# Mutating a nanobody against a Rhodococcus DUF3263 protein

Our target is a DUF3263 domain-containing protein from Rhodococcus: MTKDELAMLDFAVKWAPFGGGDEHILPEFGVFPAVFYRRLQRLLTRHPSVNDSVRRRLDELCTVKLTPARPDRRRSHSRVPTMH

Our starting nanobody, numbered sequentially along its chain, is: EVQLVESGGGLVQPGGSLRLSCAASGVTSSFIYMGWFRQAPGKGREFVATHSLIINGARTNYADSVKGRFTISRDNAGNSVYLQMNSLRAEDTAVYYCLFISLRGPSPSEPYAYWGQGTQVTVSS

The two are predicted to dock like this:
Amino acid sequence: MTKDELAMLDFAVKWAPFGGGDEHILPEFGVFPAVFYRRLQRLLTRHPSVNDSVRRRLDELCTVKLTPARPDRRRSHSRVPTMH
Amino acid sequence: EVQLVESGGGLVQPGGSLRLSCAASGVTSSFIYMGWFRQAPGKGREFVATHSLIINGARTNYADSVKGRFTISRDNAGNSVYLQMNSLRAEDTAVYYCLFISLRGPSPSEPYAYWGQGTQVTVSS
């Protein structure tokens, strides 16, 4: 597990109690929230060393963040994860 | 109800040492992130050190400004965290806060953050 991957995990856990830290993602990681959560989701599946309770909880967060809560009328794209 | 109780702050000369403690009381929780933050007068709250169980096996992280001088640890029960502060400098003067994170809050099962009240550390000649 790389230093960058560990930083993503630490960030996600720190901000999970507040519903995520989306406004801080671009300044800290240089990517938009959707990219961050896609990378985090992949990280959780690739690394068996992630604590099982942490993996489950963060996978739930990623699913929420990658599923549109409401359509964005200014953006004509939608990305809806249907199954894991 | 979880409450965090901090102790060990005080006045110390440059080069001295202090040991901070933070203990959780109330309903037992599984804390996966335990850390120390500090706030100097006129500044924002800054990260100092963490002890986390996010990956299997304990992992510690430190701010660059305290690496080699500060050591974070936790007790075996996982309800207390400690910060050993050595080689203290004037710039370490701040209110130190502990932060514990549980993946299961009181109700419902949501992640929850608990902050301590703060303990003053003053490093002065």

Nobody has measured binding here; every structure and effect we discuss is a computed prediction.

## Ile54→Phe, Tyr112→Pro, Ala113→Leu

We begin with the binder's Ile54, in CDR2, which rests against target Leu9, Asp10 and Val13 and shares a backbone hydrogen bond with Asn51. In CDR3, Tyr112 grazes target Pro17, and Ala113 meets Pro17 and Phe18.

This mutant shows a loss in predicted affinity and cannot be placed reliably. Two contacting side chains grow, so crowding is possible. The starting design remains the running best.

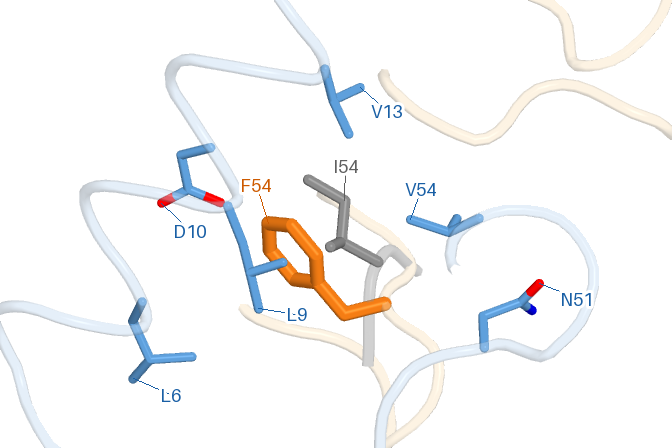
Ile54→Phe overlaid on the earlier pose near target Leu9, Asp10 and Val13, with the old side chain gray, the new one orange and the target blue. Throughout, dashed lines are the polar contacts of just the one model drawn; the discussion ignores those that don't recur across predictions.

## Tyr33→Leu, Asn56→Leu, Ile101→Tyr

Binder Tyr33, in CDR1, brushes target Val13 and Lys14. Asn56 in CDR2 makes a backbone hydrogen bond to target Ser49, and Ile101 in CDR3 lies against target Lys14 and Pro17.

Predicted binding is down against the running best, with no dependable pose. Tyrosine may be too large at 101, but we cannot separate the three mutations.

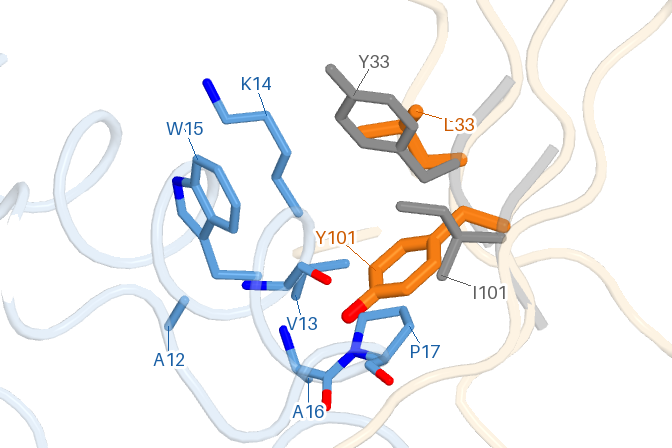
Ile101→Tyr and Tyr33→Leu overlaid on the earlier pose near target Val13, Lys14 and Pro17.

## Tyr33→Val, Arg59→Tyr, Tyr112→Val

Here the two lightly engaged tyrosines change along with CDR2's Arg59, which touches target Leu6 and forms a salt bridge with Asp10.

With these mutations, modelled binding holds steady, and we keep the starting design. The pose shifts: binder Val33 meets target Val13, Tyr59 lies against Leu6 and Asp10, and Val112 has no lasting contact. Binder Ile32 reaches target Val54, and binder Ser52 hydrogen-bonds to Asp10, perhaps offsetting the lost bridge.

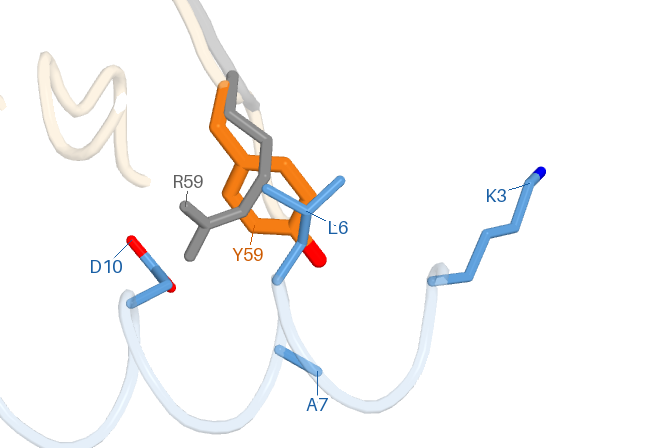
Arg59→Tyr near target Leu6 and Asp10, with the old binder overlaid on the new pose.

## Leu53→Tyr, Ile55→Glu, Asn56→Trp

All three sit in the binder's CDR2. Leu53 skims target Asn51, Ile55 contacts Met1 and Leu6, and Asn56 pairs with the Ser49 backbone.

The combination is predicted to reduce affinity, and its placement is uncertain. Glutamate puts a charge beside hydrophobic side chains, which could be costly, as could the two new rings.

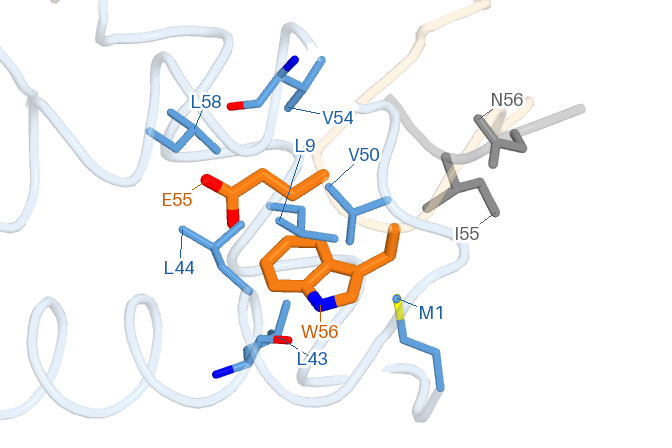
Ile55→Glu and Asn56→Trp overlaid on the earlier pose near target Met1, Leu9 and Val50.

## Ile54→Gln, Ile101→Leu, Leu103→Phe

Binder Ile54 covers target Leu9 and Val13, and Ile101 meets Lys14 and Pro17. Leu103, in CDR3, sits against target Ser53, Val54 and Arg57.

The computed effect on binding is detrimental, and no trustworthy pose emerges. Reshaping three hydrophobic contacts at once, and making one polar, may spoil the fit.

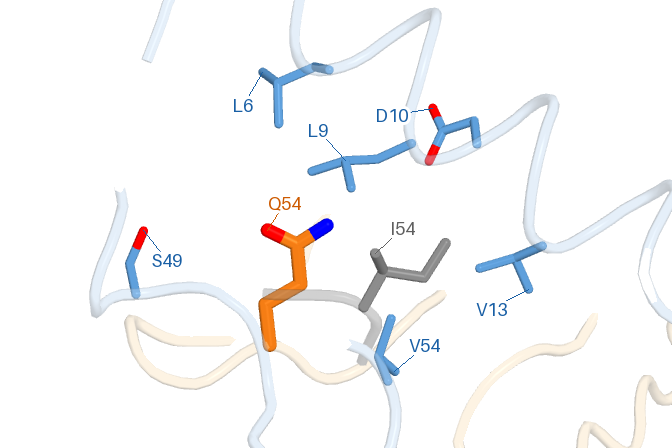
Ile54→Gln overlaid on the earlier pose near target Leu9, Asp10 and Val13.

## Tyr33→Arg, Ile54→Tyr, Tyr112→Pro

We return to binder Ile54, flanked by target Leu9 and Val13, and to the tyrosines that brush target Lys14 and Pro17.

The model flags this mutant as probably looser than the running best, without settling on a pose. Arginine might repel target Lys14, or the ring at 54 might not fit.

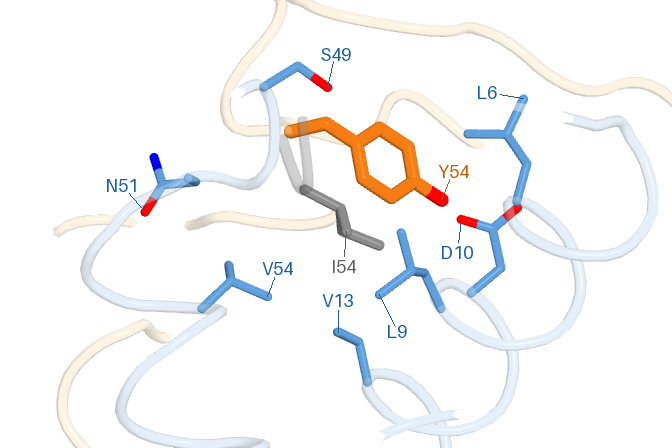
Ile54→Tyr overlaid on the earlier pose near target Leu9, Val13 and Asn51.

## Asn56→Pro, Arg104→Val, Ser109→Gly

Binder Asn56 has its backbone bond to target Ser49. In CDR3, Arg104 makes no lasting contact, while Ser109 hydrogen-bonds through backbone to target Arg57.

We see a loss in predicted affinity and no reliable placement. Proline restricts the backbone and glycine loosens it, so either could disturb those hydrogen bonds.

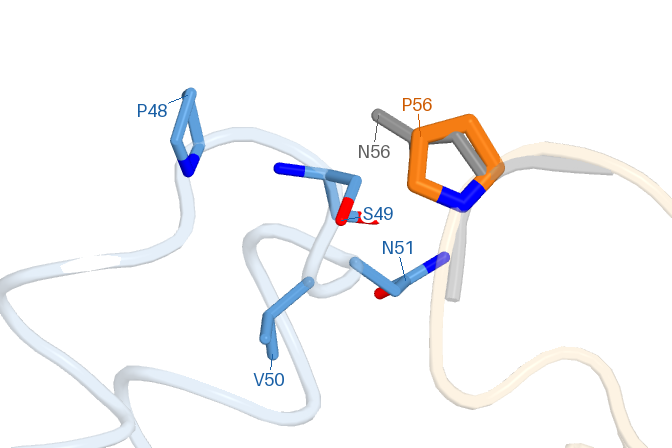
Asn56→Pro overlaid on the earlier pose near target Ser49, Val50 and Asn51.

## Pro106→Ala, Pro111→Asp, Ala113→Pro

Now look at the binder's CDR3. Pro106 has no steady partner, Pro111 touches target Ala16, Pro17 and Arg57, and Ala113 meets Pro17 and Phe18.

Predicted binding is up, and this mutant becomes the running best. Asp111 keeps target Pro17 and Arg57 and adds a salt bridge to that arginine, a plausible source of the gain, though three mutations come together. Ala106 grazes target Arg57 and Glu60, and Pro113 keeps both partners. Elsewhere, binder Ile32 gains target Val54 and binder Pro108 gains Arg57, while binder Leu103 loses Ser53.

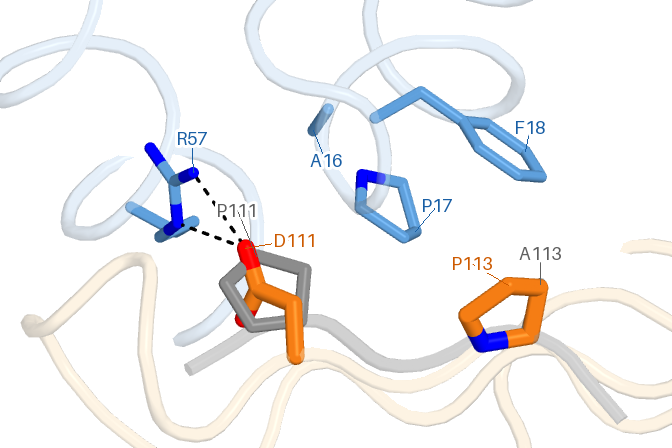
Pro111→Asp and Ala113→Pro beside target Pro17, Phe18 and Arg57.

## Ile32→Gly, Pro108→Ser

These mutations alter the two contacts just gained: CDR1's Ile32 against target Val54, and CDR3's Pro108 against target Arg57.

With this pair, modelled binding weakens sharply and the pose becomes uncertain. Both remove nonpolar surface and add flexibility, which probably matters, though we cannot apportion the loss.

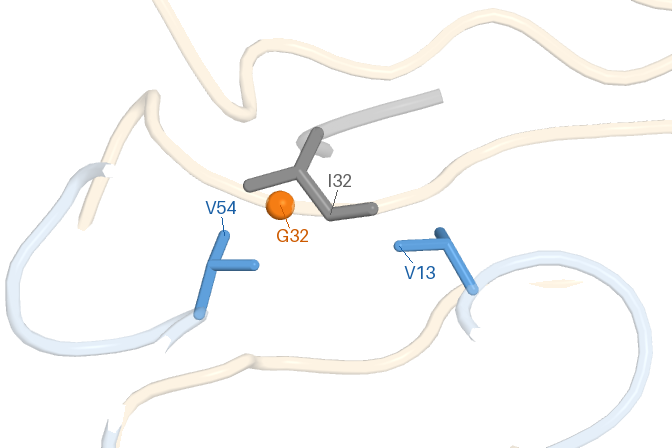
Ile32→Gly beside target Val13 and Val54.

## Pro108→Trp

Here binder Pro108, resting against target Arg57, changes alone.

The mutation is predicted to reduce affinity, leaving no dependable pose. Tryptophan can stack on arginine, but proline's compact shape, or its restraint on the loop, seems more useful here.

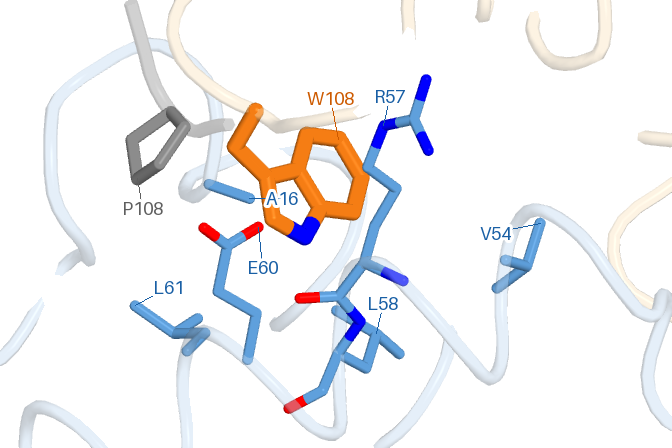
Pro108→Trp near target Arg57, Glu60 and Leu61.

## Ile55→Ser, Pro108→Asn, Tyr112→Val

Binder Ile55 contacts target Met1 and Leu6, Pro108 leans on Arg57, and Tyr112 skims Pro17.

The computed effect is strongly detrimental, and the binder cannot be placed with confidence. Val112 has already appeared in a neutral mutant, so suspicion falls on the two nonpolar contacts turned polar.

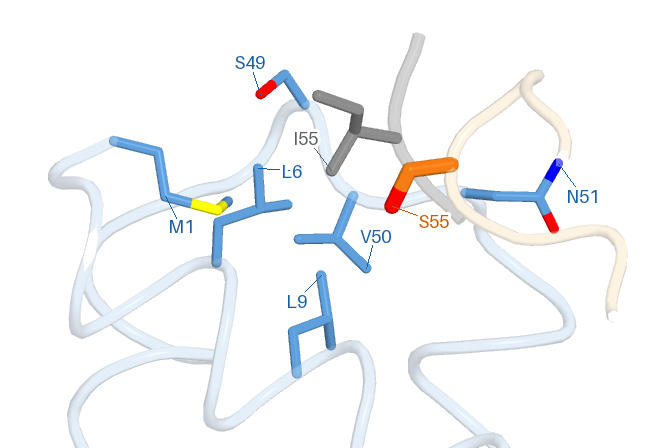
Ile55→Ser near target Met1, Leu6 and Val50.

## Arg59→Tyr

This time binder Arg59, with its Leu6 contact and Asp10 salt bridge on the target, changes by itself.

The prediction is probably indistinguishable from the running best, so arginine stays. Tyr59 touches both target residues, and binder Ser52 again hydrogen-bonds to Asp10. Binder Tyr33 also gains target Lys14, and binder Pro108 gains Glu60. The bridge appears replaceable, perhaps because Asp10 finds another polar partner.

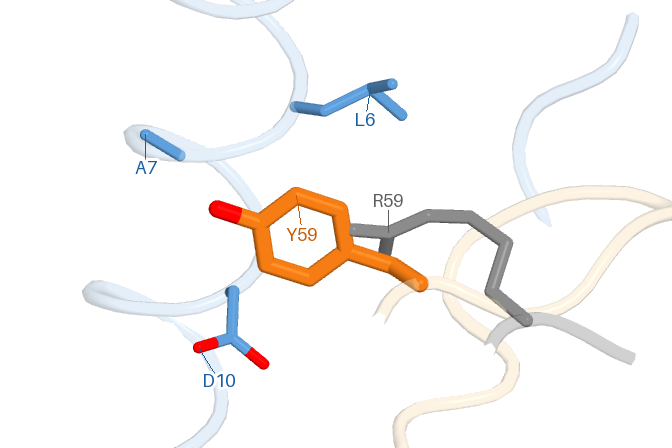
Arg59→Tyr beside target Leu6, Ala7 and Asp10.

## Pro113→Ala

Binder Pro113 lies against target Pro17 and Phe18, and this mutation restores the original alanine.

We see a large gain in predicted affinity, giving a new running best. Ala113 keeps the same partners, while binder Tyr33 and framework Phe37 gain target Lys14. Binder Lys67 also approaches the like-charged target Lys3.

The local contacts do not explain the gain, but proline may have strained the loop. The earlier CDR3 improvement therefore seems to come from Ala106, Asp111 or both.

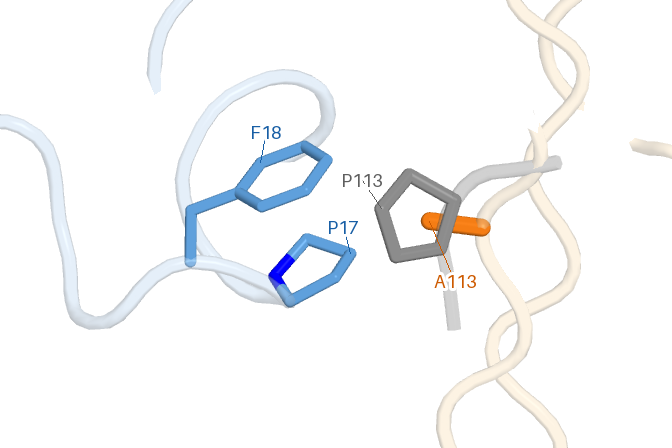
Pro113→Ala beside target Pro17 and Phe18.

## Ser29→Phe, Leu53→Ser

Binder Ser29, in CDR1, has no lasting target contact, and Leu53 only brushes target Asn51.

Predicted binding is up, and we carry both mutations into the running best. Phe29 still has no steady partner, and Ser53 still just brushes Asn51. The contacts offer no explanation, and neither mutation can claim the credit alone.

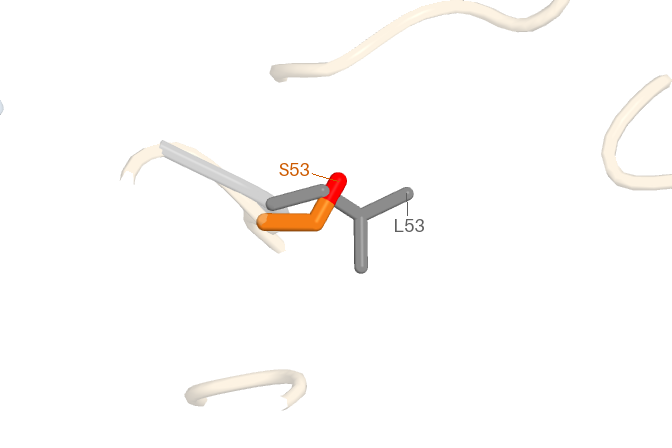
Leu53→Ser, with no target residue close enough to be drawn.

## Tyr33→Asp, Ile54→Leu, Gly105→Gln

Binder Tyr33 now rests on target Val13 and Lys14, and Ile54 on Leu9 and Val13. Gly105, in CDR3, grazes target Ser53, Arg56 and Arg57.

With these mutations, modelled binding weakens greatly and no reliable pose remains. Aspartate could pair with target Lys14, but it gives up nonpolar cover for Val13. Altered branching at 54 or added bulk at 105 could also be responsible.

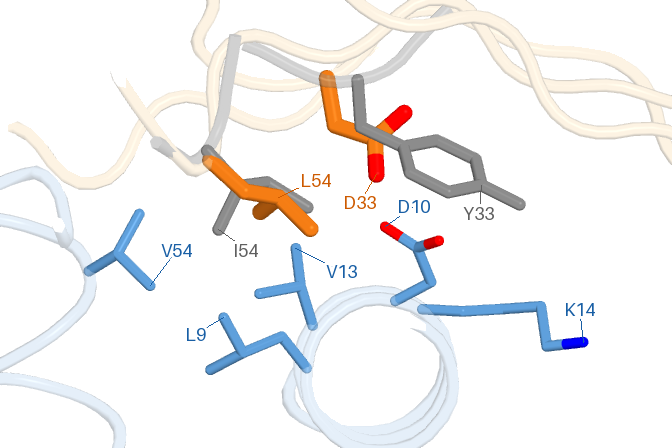
Ile54→Leu and Tyr33→Asp near target Leu9, Val13 and Lys14.

## Asp111→Phe

Binder Asp111 touches target Pro17 and forms the salt bridge with Arg57.

The mutation is predicted to reduce affinity substantially, even though Phe111 reaches target Val13, Ala16, Pro17, Arg57 and Leu58. The bridge disappears and the pose shifts. Binder Ile32 loses target Val54, and binder Leu103 trades Val13 and Pro17 for Ser53. In CDR2, Ile55 gains target Leu6 and Asn56 bonds to the Ser49 backbone. The ring probably displaces useful packing while sacrificing the charge pair, so touching more residues need not help.

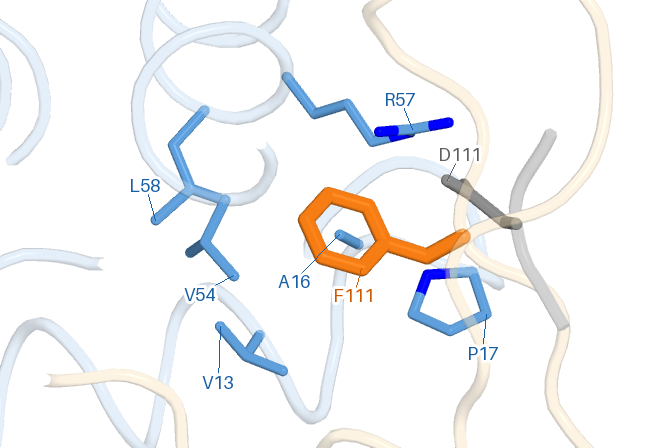
Asp111→Phe near target Val13, Pro17, Arg57 and Leu58.

## What this target wants from a binder

The best design overall carries Ser29→Phe, Leu53→Ser, Pro106→Ala and Pro111→Asp, and is predicted to bind far better than the start, with a confidently modelled interface: EVQLVESGGGLVQPGGSLRLSCAASGVTFSFIYMGWFRQAPGKGREFVATHSSIINGARTNYADSVKGRFTISRDNAGNSVYLQMNSLRAEDTAVYYCLFISLRGASPSEDYAYWGQGTQVTVSS

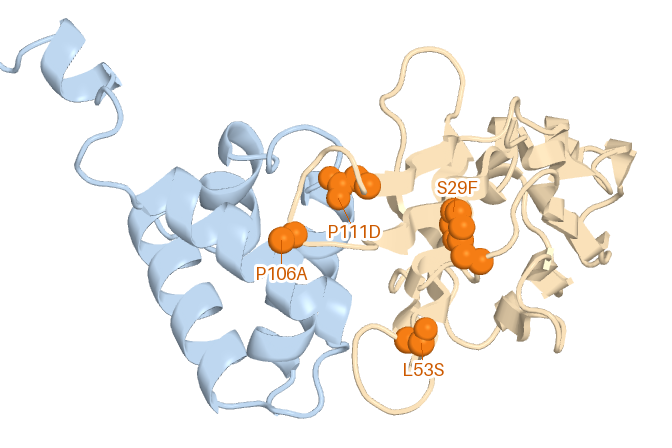
The final complex, with the target pale blue, the binder pale orange and the side chains that differ from the start as orange spheres.

The predictions favor nonpolar cover for the target's helices and neighboring loops. Binder Ile54 meets target Leu9 and Val13, Ile55 meets Met1 and Val50, and Ile32 meets Val54. Binder Tyr33, Phe37, Ile101 and Leu103 together cover target Val13, Lys14 and Pro17. Backbone hydrogen bonds join binder 54, 56 and 103 to target Asn51, Ser49 and Ser53, respectively.

Around target Arg57, the predictions favor a small acidic side chain at binder 111 and proline at 108, with Ala106 against target Arg56. Beside target Pro17 and Phe18, they prefer alanine to proline at 113. Target Asp10 is more accommodating, accepting arginine or tyrosine at binder 59.

The clearest things to avoid are bulky rings at binder 108 and 111 and proline at 113, each tested alone. Every mutant that replaces Ile54, Ile55, Asn56 or Ile101 also fares worse, so the predictions favor keeping them, though that evidence comes only from combined mutations.